Mutating a nanobody against a nucleotidyltransferase family protein

The target is a nucleotidyltransferase family protein from the TACK group.

Target sequence: MLKAVILAGGLGTRLRPYTFMVPKPMLPLGDKPILEHIVCWLSSNGIKDIIIATGYLAHIIEDYFGNGTVVSPDVSIKYVRSAKPLSQGGQLKTVEKVIGKEPFIVTYGDVITDLDLKPLIKFHSEKRGLATLVARKLTTTSRFGVLHIDSDFSLKEWEEKPKTEALVNAGIYIFEPRIFNYIPENQVVSMDKVFQEAMARDERAYVYVSNANFIDIGDTNSYRMAVNEYTKRLGGV

Starting nanobody, numbered sequentially rather than by an antibody scheme: EVQLVESGGGVVQPGGSLRLSCVASRITYDLNMMAWYRQTPGNQRDWLATILGEVITVYADSVKGRFTVSRDNAKNTVYLQMNSLRPEDTALYYCRDRKYRYWGQGTLVTVSS

This is the structural model for those sequences.
């Protein structure tokens, strides 16, 4: 059975003043905390062993969820506290001692999704890489014409309001436990840096492209937008 | 064990106001999350408003701008101030502590034209 790690230790500075008194994952979205939506999503996908990496105001999270049975009788929640902010990669390292030898899921404490984990787990097992990252497509349209020129500065082509697509990180991962070999202990390390280090050492990471819904709550505007989306009867994601 | 008692319901004309109260037997953790719901016959309970601590509030679209949730920790009481009431606001109103998840008897609000 796969374990899941929720990275929930950040200061939430971009959500101040809300986060002066509460950790960001405990902000309400409808009638329950953001973090409860995430735990429910994991549970609905059959993930019953959950580790929450906590930091800022950890006691508020721990008092609310206890051992996890408040969410579902078969859910087990354990906590790993960090004393200081470590960013996503640094916080991931703090759970090393409670992760066994099996692949495990990692998600951020501020992303709401309806992603189906079963195909993601299958994809990871078939690719046999160090990690699988979930990505979503982001399409943007330029509001300007894009000009292409030759080396003599002559106009070659005019693209009027072109569309571009990018694959953007959704903040959900499957890792093999050897990922911890690429993360120093007790240091501030962002997740992109973890992947850069691993790939520099010849590890392979694969991207799982998903059309699932994702709501990322990173600042006051995105929180207001998430609340508005929820209140339009979307009921979580 | 936490017991919640809703009160303050009654009959009011459209456009009127009521303030509902929810008294808790105790508050048992530092920052509890309290929510208001309503239910009409034959339907599921609808979420209306949530308060975390004293100042963090969110509202359903159907009541935003008309309803205000607040609390008085010295009295272990959460309030729902309902203004500009409409006939469709007629329902049984409940409060709930999100951690303990008990339902009380509710308090009936009737908006009659």
């Amino acid at each position: 059975m796969l374990k899941a790690v929720i990275l929930a230790g950040g200061l939430g500075t971009r959500l101040r003043p809300y986060t002066f008194m509460v950790p960001k994952p405990m902000l309400p979205l409808g009638d329950k905390p953001i973090l409860e939506h995430i735990v429910c999503w994991l549970s609905s996908n059959g993930i019953k062993d959950i580790i929450i990496a906590t930091g800022y105001l950890a006691h508020i999270i721990e008092d609310y969820f206890g051992n996890g049975t408040v969410v579902s009788p078969d859910v087990s929640i354990k906590y790993v506290r960090s004393a200081k902010p470590l960013s996503q990669g640094g916080q991931l390292k703090t759970v090393e001692k409670v992760i066994g030898k099996e692949p495990f899921i990692v998600t951020y404490g501020d992303v709401i999704t309806d992603l189906d984990l079963k195909p993601l787990i299958k994809f990871h097992s078939e690719k046999r890489g160090l990690a699988t990252l979930v990505a979503r497509k982001l399409t943007t349209t330029s509001r300007f014409g894009v000009l292409h020129i030759d080396s003599d500065f002559s106009l070659k082509e005019w693209e009027e309001k072109p569309k571009t697509e990018a694959l953007v990180n959704a903040g959900i991962y499957i890792f093999e436990p050897r990922i911890f070999n690429y993360i120093p202990e007790n240091q501030v390390v962002s997740m992109d840096k973890v992947f850069q280090e691993a790939m520099a050492r010849d590890e392979r990471a694969y991207v799982y492209v998903s059309n699932a819904n994702f709501i990322d709550i990173g600042d006051t505007n995105s929180y207001r937008m998430a609340v508005n989306e929820y209140t339009k009867r979307l009921g979580g994601v | 064990e936490v017991q919640l008692v809703e009160s303050g319901g009654g009959v009011v004309q459209p456009g009127g106001s009521l303030r509902l109260s929810c008294v808790a037997s105790r508050i048992t953790y530092d920052l509890n999350m309290m929510a208001w719901y309503r239910q009409t016959p034959g339907n599921q309970r609808d979420w209306l408003a949530t308060i975390l601590g004293e100042v963090i509030t969110v509202y359903a679209d159907s009541v935003k701008g008309r309803f205000t949730v607040s609390r008085d920790n010295a009295k272990n009481t959460v309030y729902l101030q309902m203004n500009s009431l409409r006939p469709e606001d007629t329902a049984l109103y409940y409060c709930r502590d999100r951690k303990y998840r008990y339902w009380g008897q509710g308090t009936l609000v009737t908006v009659s034209s």

All structures and binding outcomes here are computed predictions, not measurements.

1. The T50S candidate is predicted to underperform the incumbent, which is the starting design. At this CDR2 position, both threonine and serine hydrogen-bond to the backbone of target G30. Serine lacks threonine's methyl group, but the contacts do not explain the decline.

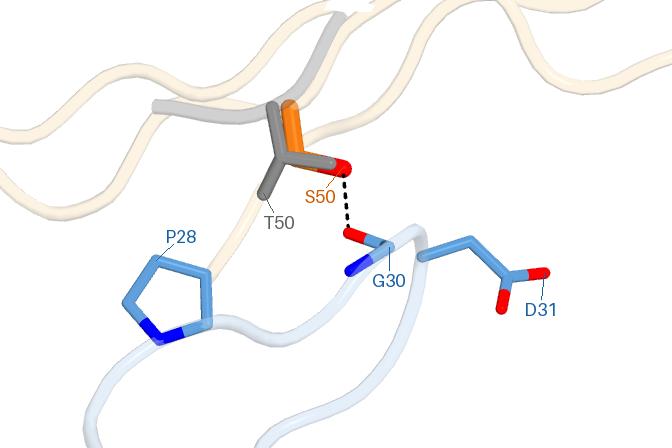
T50S near target P28, G30 and D31, with the old side chain gray, the new one orange and target residues blue. Only one of the repeated predictions is pictured each time, with dashes for its possible hydrogen bonds; the description keeps to bonds found in a majority of the models.

2. The combination of L52Y, V58S and R101N is flagged for a large predicted affinity loss. The candidate cannot be placed reliably on the target. In the incumbent, CDR2 residues L52 and V58 rest against target P28, while R101 in CDR3 forms a salt bridge with target E36. Disturbed nonpolar packing and a missing positive charge are both plausible causes.

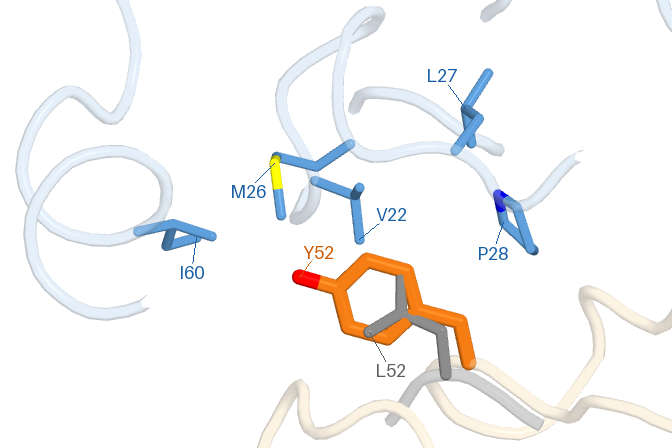
L52Y with target V22, M26, L27, P28 and I60.

3. Once D30G, L31F, R98H and K99Q are introduced, the nanobody is predicted to bind more weakly. In CDR1, glycine removes a negative charge near target D63, and F31 keeps leucine's packing against target V22 and I60. In CDR3, Q99 preserves lysine's contacts. H98 still holds target D31 but loses arginine's salt bridge to target E36 and its packing against target K32 and Y64. That makes R98H the likeliest cause, though it is not tested alone.

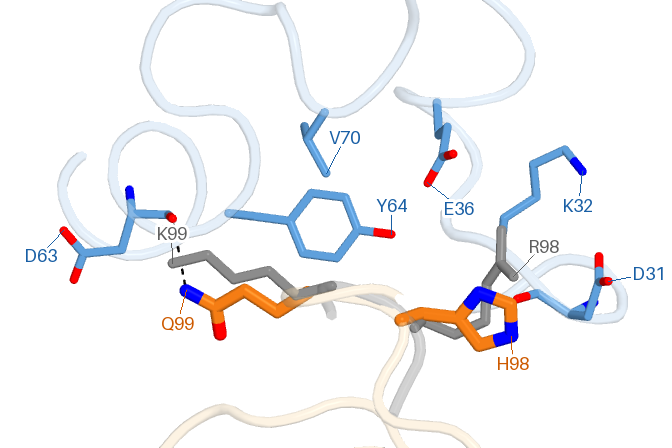
R98H and K99Q with target D31, K32, E36, D63 and Y64.

4. The binder receives I56Y, and the computed outcome is a decline in binding. This CDR2 isoleucine lies against target Y18, V22, L27 and P28. Tyrosine adds a hydrogen bond to the backbone of target Y18 but gives up target P28, suggesting that the new bond does not repay the lost nonpolar fit.

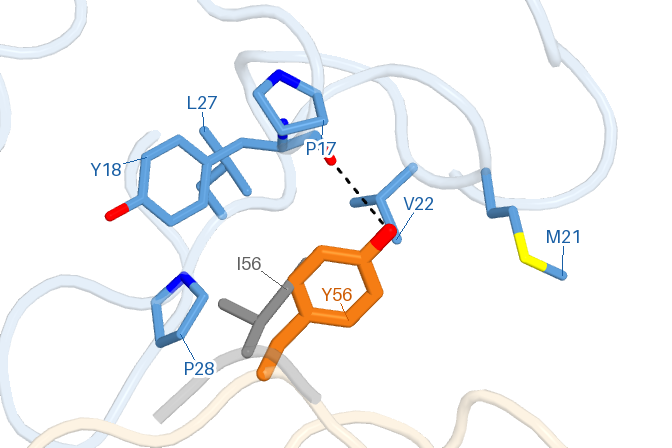
I56Y with target Y18, V22, L27 and P28.

5. Together, M33F, L52I, V55D and R96I are expected to leave the nanobody better able to bind. In CDR1, F33 keeps methionine's packing against target P28, K32 and P33 and adds target D31, so a flat ring may cover this loop better. I52 touches target V22 and P28 as leucine did, while positions 55 and 96 make no lasting contact before or after. Elsewhere, binder L31 reaches target M26 and binder W47 leaves target T231. Credit belongs to the set, and all four mutations enter the new incumbent.

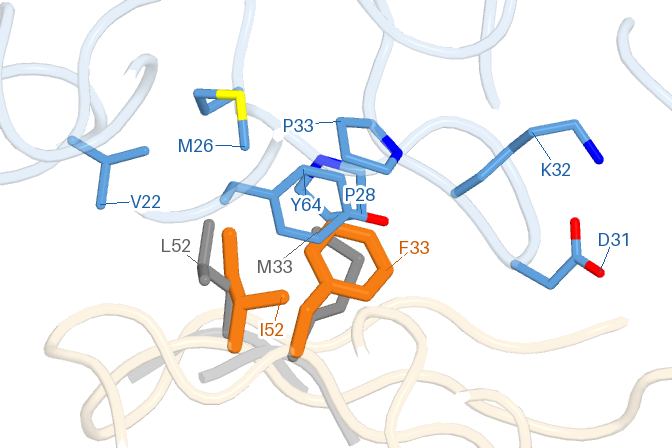
M33F and L52I with target V22, P28, D31, K32 and P33.

6. The candidate with F33K, V58K, R98S and K99W is predicted to underperform the incumbent badly. No dependable binding geometry emerges, so only the old contacts offer clues. Lysines replace nonpolar side chains, at position 33 beside the positively charged target K32. CDR3 also gives up the charges that pair with target D31, E36 and D63.

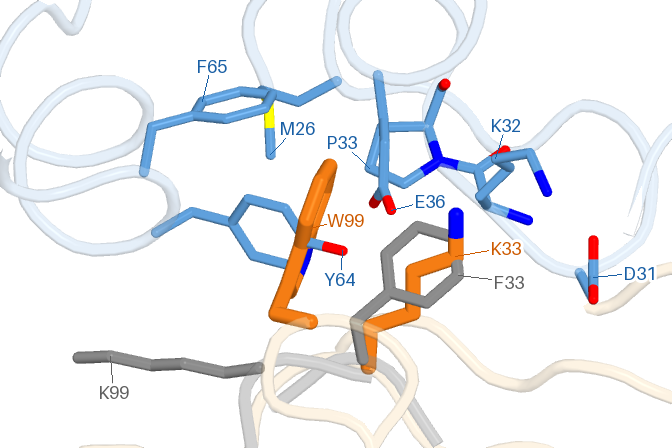
K99W and F33K, overlaid on the earlier design's pose, with target D31, K32, P33 and Y64.

7. The set T28I, V58N and R98D is flagged for a steep drop in predicted affinity. Its placement on the target is uncertain. Binder T28, in CDR1, only grazes target D63, so the other mutations look more consequential. Asparagine brings a polar group where valine meets target P28 and V227, and aspartate reverses a charge facing the acidic target D31 and E36.

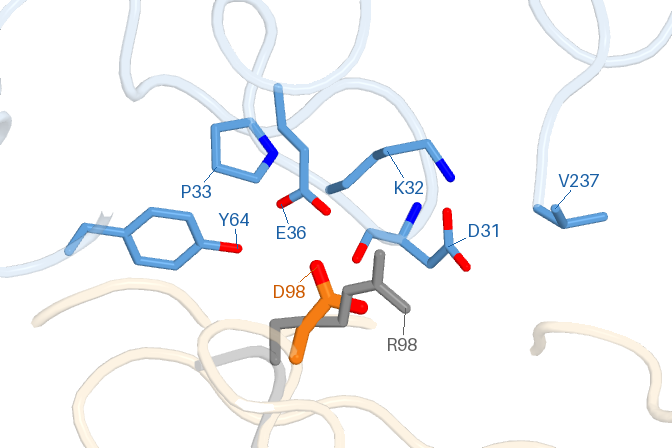
R98D, overlaid on the earlier design's pose, with target D31, K32, E36 and Y64.

8. Once F33E, I56M and R98Y are introduced, the nanobody becomes a far weaker binder in the prediction. There is no trustworthy complex to inspect. Glutamate would be costly to bury where binder F33 covers the target loop, and tyrosine cannot replace the salt bridges of binder R98. Methionine's share in the loss is unknown.

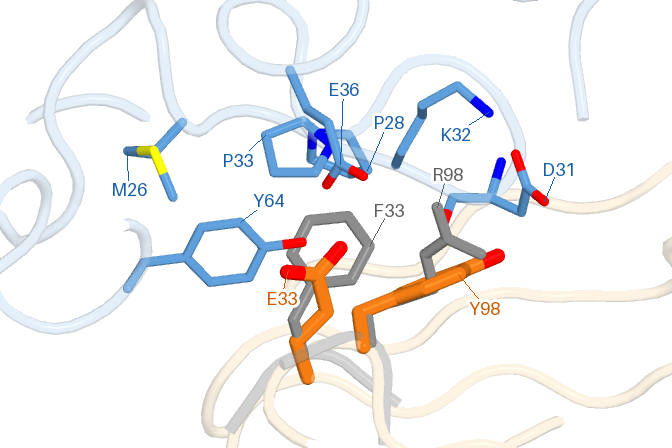
F33E and R98Y, overlaid on the earlier design's pose, with target P28, D31, K32, P33 and E36.

9. The binder receives D30N, I56T and K99L, and the computed outcome is a sharp decline in binding. The candidate finds no convincing orientation. Binder D30 is marginal to the interface, but threonine shrinks and polarizes the side chain facing target V22 and P28, and leucine cannot keep lysine's salt bridge to target D63. Either could contribute.

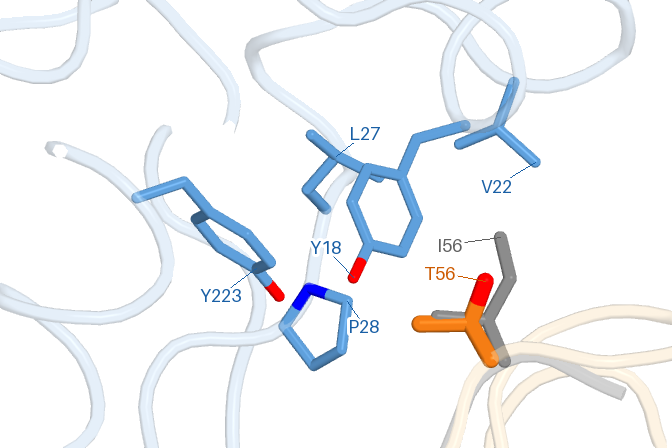
I56T, overlaid on the earlier design's pose, with target Y18, V22, L27 and P28.

10. E54S is expected to leave the nanobody less able to bind. Neither side chain at this CDR2 position touches the target consistently. However, binder L31 loses its packing against target V22 and M26, and binder K99 loses its hydrogen bond to the backbone of target D63. The effect may be indirect, perhaps through loop shape.

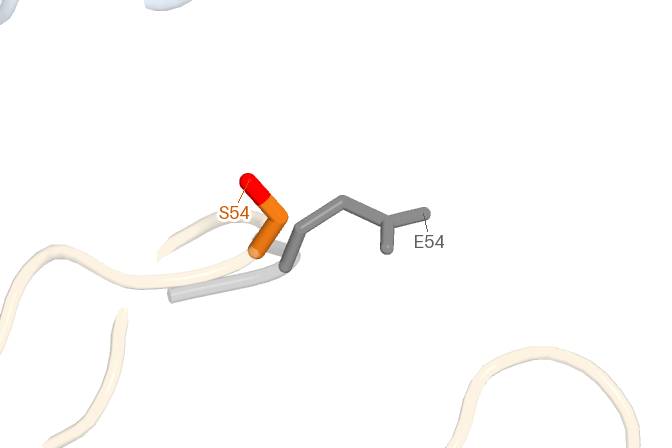
E54S, with no target residue close enough to draw.

11. The candidate with Y29W, F33L and I56L falls short of the incumbent in predicted binding. In CDR1, W29 loses tyrosine's contact with target D63, and L33 retains only target P33 from the patch that phenylalanine covers. L56 trades target V22 for Y18, and binder L31 leaves target M26. Reduced loop coverage is a reasonable explanation: being hydrophobic may not suffice without the matching size and shape.

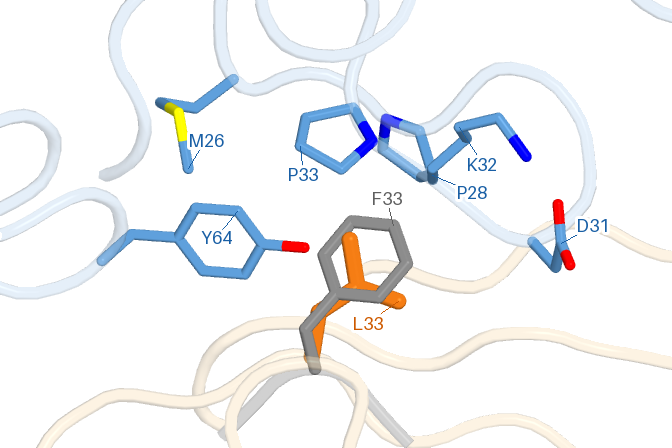
F33L with target P28, D31, K32, P33 and Y64.

12. Y29L is flagged for a predicted affinity gain. Leucine gives up tyrosine's packing against target D63, and binder L31 comes away from target V22, M26 and I60. Meanwhile, binder R101 gains a hydrogen bond to target Y64. The interface may be settling toward CDR3, although the contacts do not clearly explain the gain. Y29L joins the incumbent.

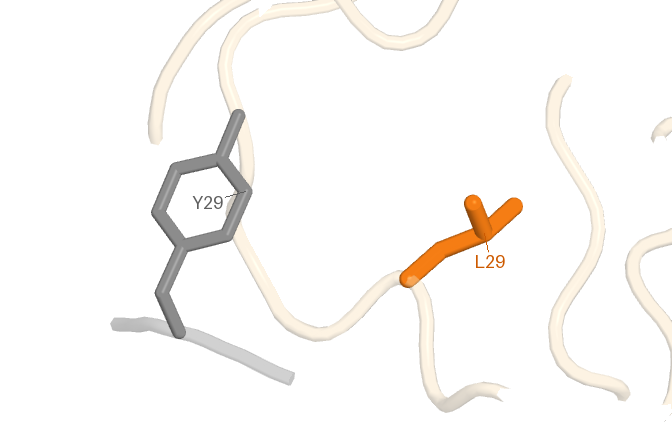
Y29L, with the earlier binder overlaid on the candidate's pose and no target residue close enough to draw.

13. Once D30G, L31N and T50S are introduced, the nanobody is predicted to bind more tightly. Binder positions 30 and 31 have no stable target contact before or after. S50 keeps the hydrogen bond to the backbone of target G30 but loses threonine's packing against target P28. These contacts do not account for the gain. T50S alone fared worse in candidate 1, so the benefit may come from CDR1 or depend on the changed background. All three mutations are carried forward.

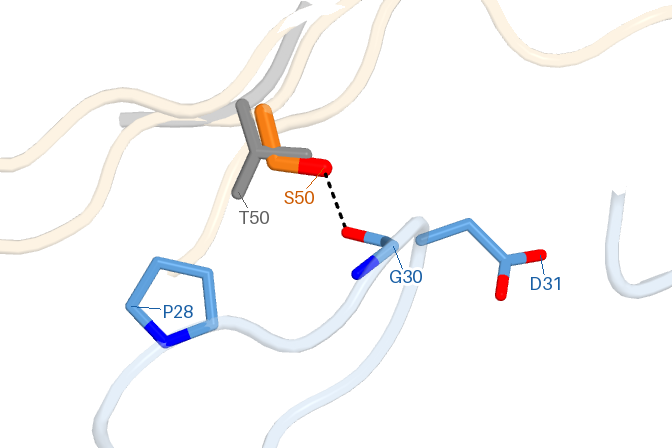
T50S with target P28, G30 and D31.

14. The binder receives I52L, and the computed outcome is a decline in binding. Both isomers lie against target V22, M26 and P28, so the difference may be a finer matter of shape, with isoleucine branching closer to the backbone. This reversion isolates one mutation from candidate 5 and supports isoleucine in the present background.

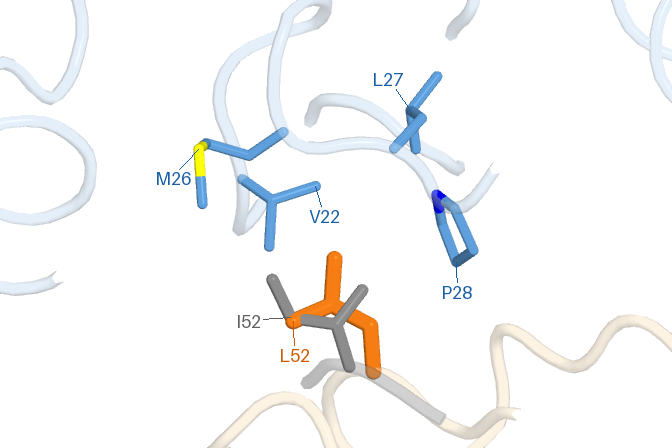
I52L with target V22, M26, L27 and P28.

15. Together, G53P, V58H, R98I and R101G are expected to leave the nanobody much less able to bind. The modelled complex is too uncertain to read. Both binder arginines that pair with target E36 are gone, polar histidine replaces the valine against target P28 and V227, and proline may constrain CDR2. Their effects cannot be separated.

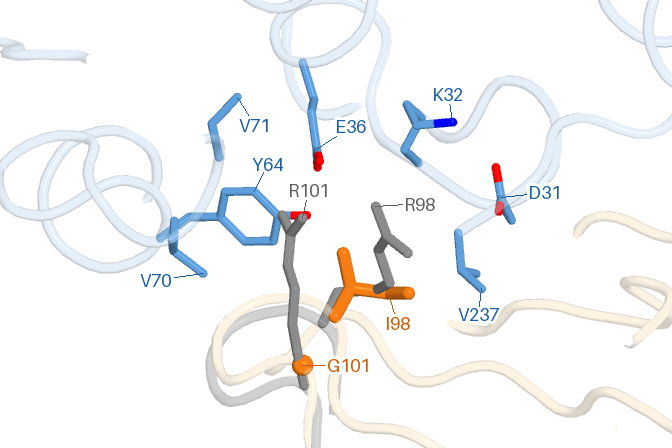
R98I and R101G, overlaid on the earlier design's pose, with target D31, E36, Y64 and V70.

The best design overall is candidate 13, predicted to bind far better than the start. It carries Y29L, D30G, L31N, M33F, T50S, L52I, V55D and R96I.

Final sequence: EVQLVESGGGVVQPGGSLRLSCVASRITLGNNFMAWYRQTPGNQRDWLASIIGEDITVYADSVKGRFTVSRDNAKNTVYLQMNSLRPEDTALYYCIDRKYRYWGQGTLVTVSS

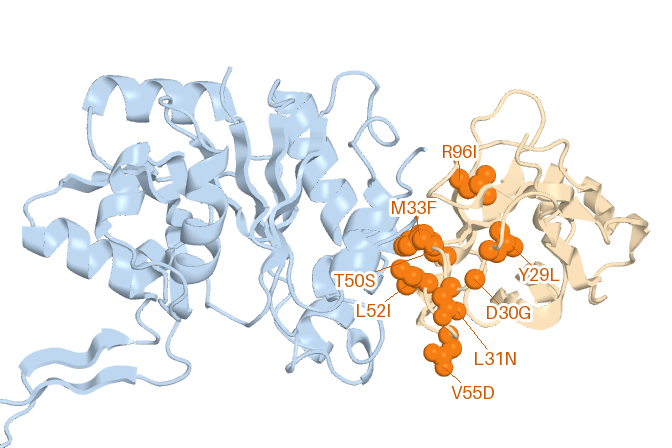
The whole final complex, with the target pale blue, the binder pale orange and side chains that differ from the start as orange spheres.

For this target, the predictions favor a closely fitted nonpolar surface around its loop from V22 to P33. The binder supplies an aromatic F33 and the beta-branched I52, I56 and V58, all meeting target P28. A small hydroxyl side chain at binder position 50 bonds to the backbone of target G30. Framework residues Y37 and W47 also contact target D31, though neither is varied here.

Beside that patch, the predictions favor arginines at binder positions 98 and 101, which pair with target E36 and contact target Y64, with binder K99 against target D63. Every candidate replacing either arginine fares worse, always alongside other mutations. Binder positions 29 to 31 appear not to need direct contact.

The predictions disfavor combinations that put charged or polar side chains into the nonpolar patch or strip those CDR3 charges. They also disfavor the single mutations I56Y, I52L and E54S, so an added hydrogen bond, a conservative swap or a change outside the contact surface should not be assumed harmless.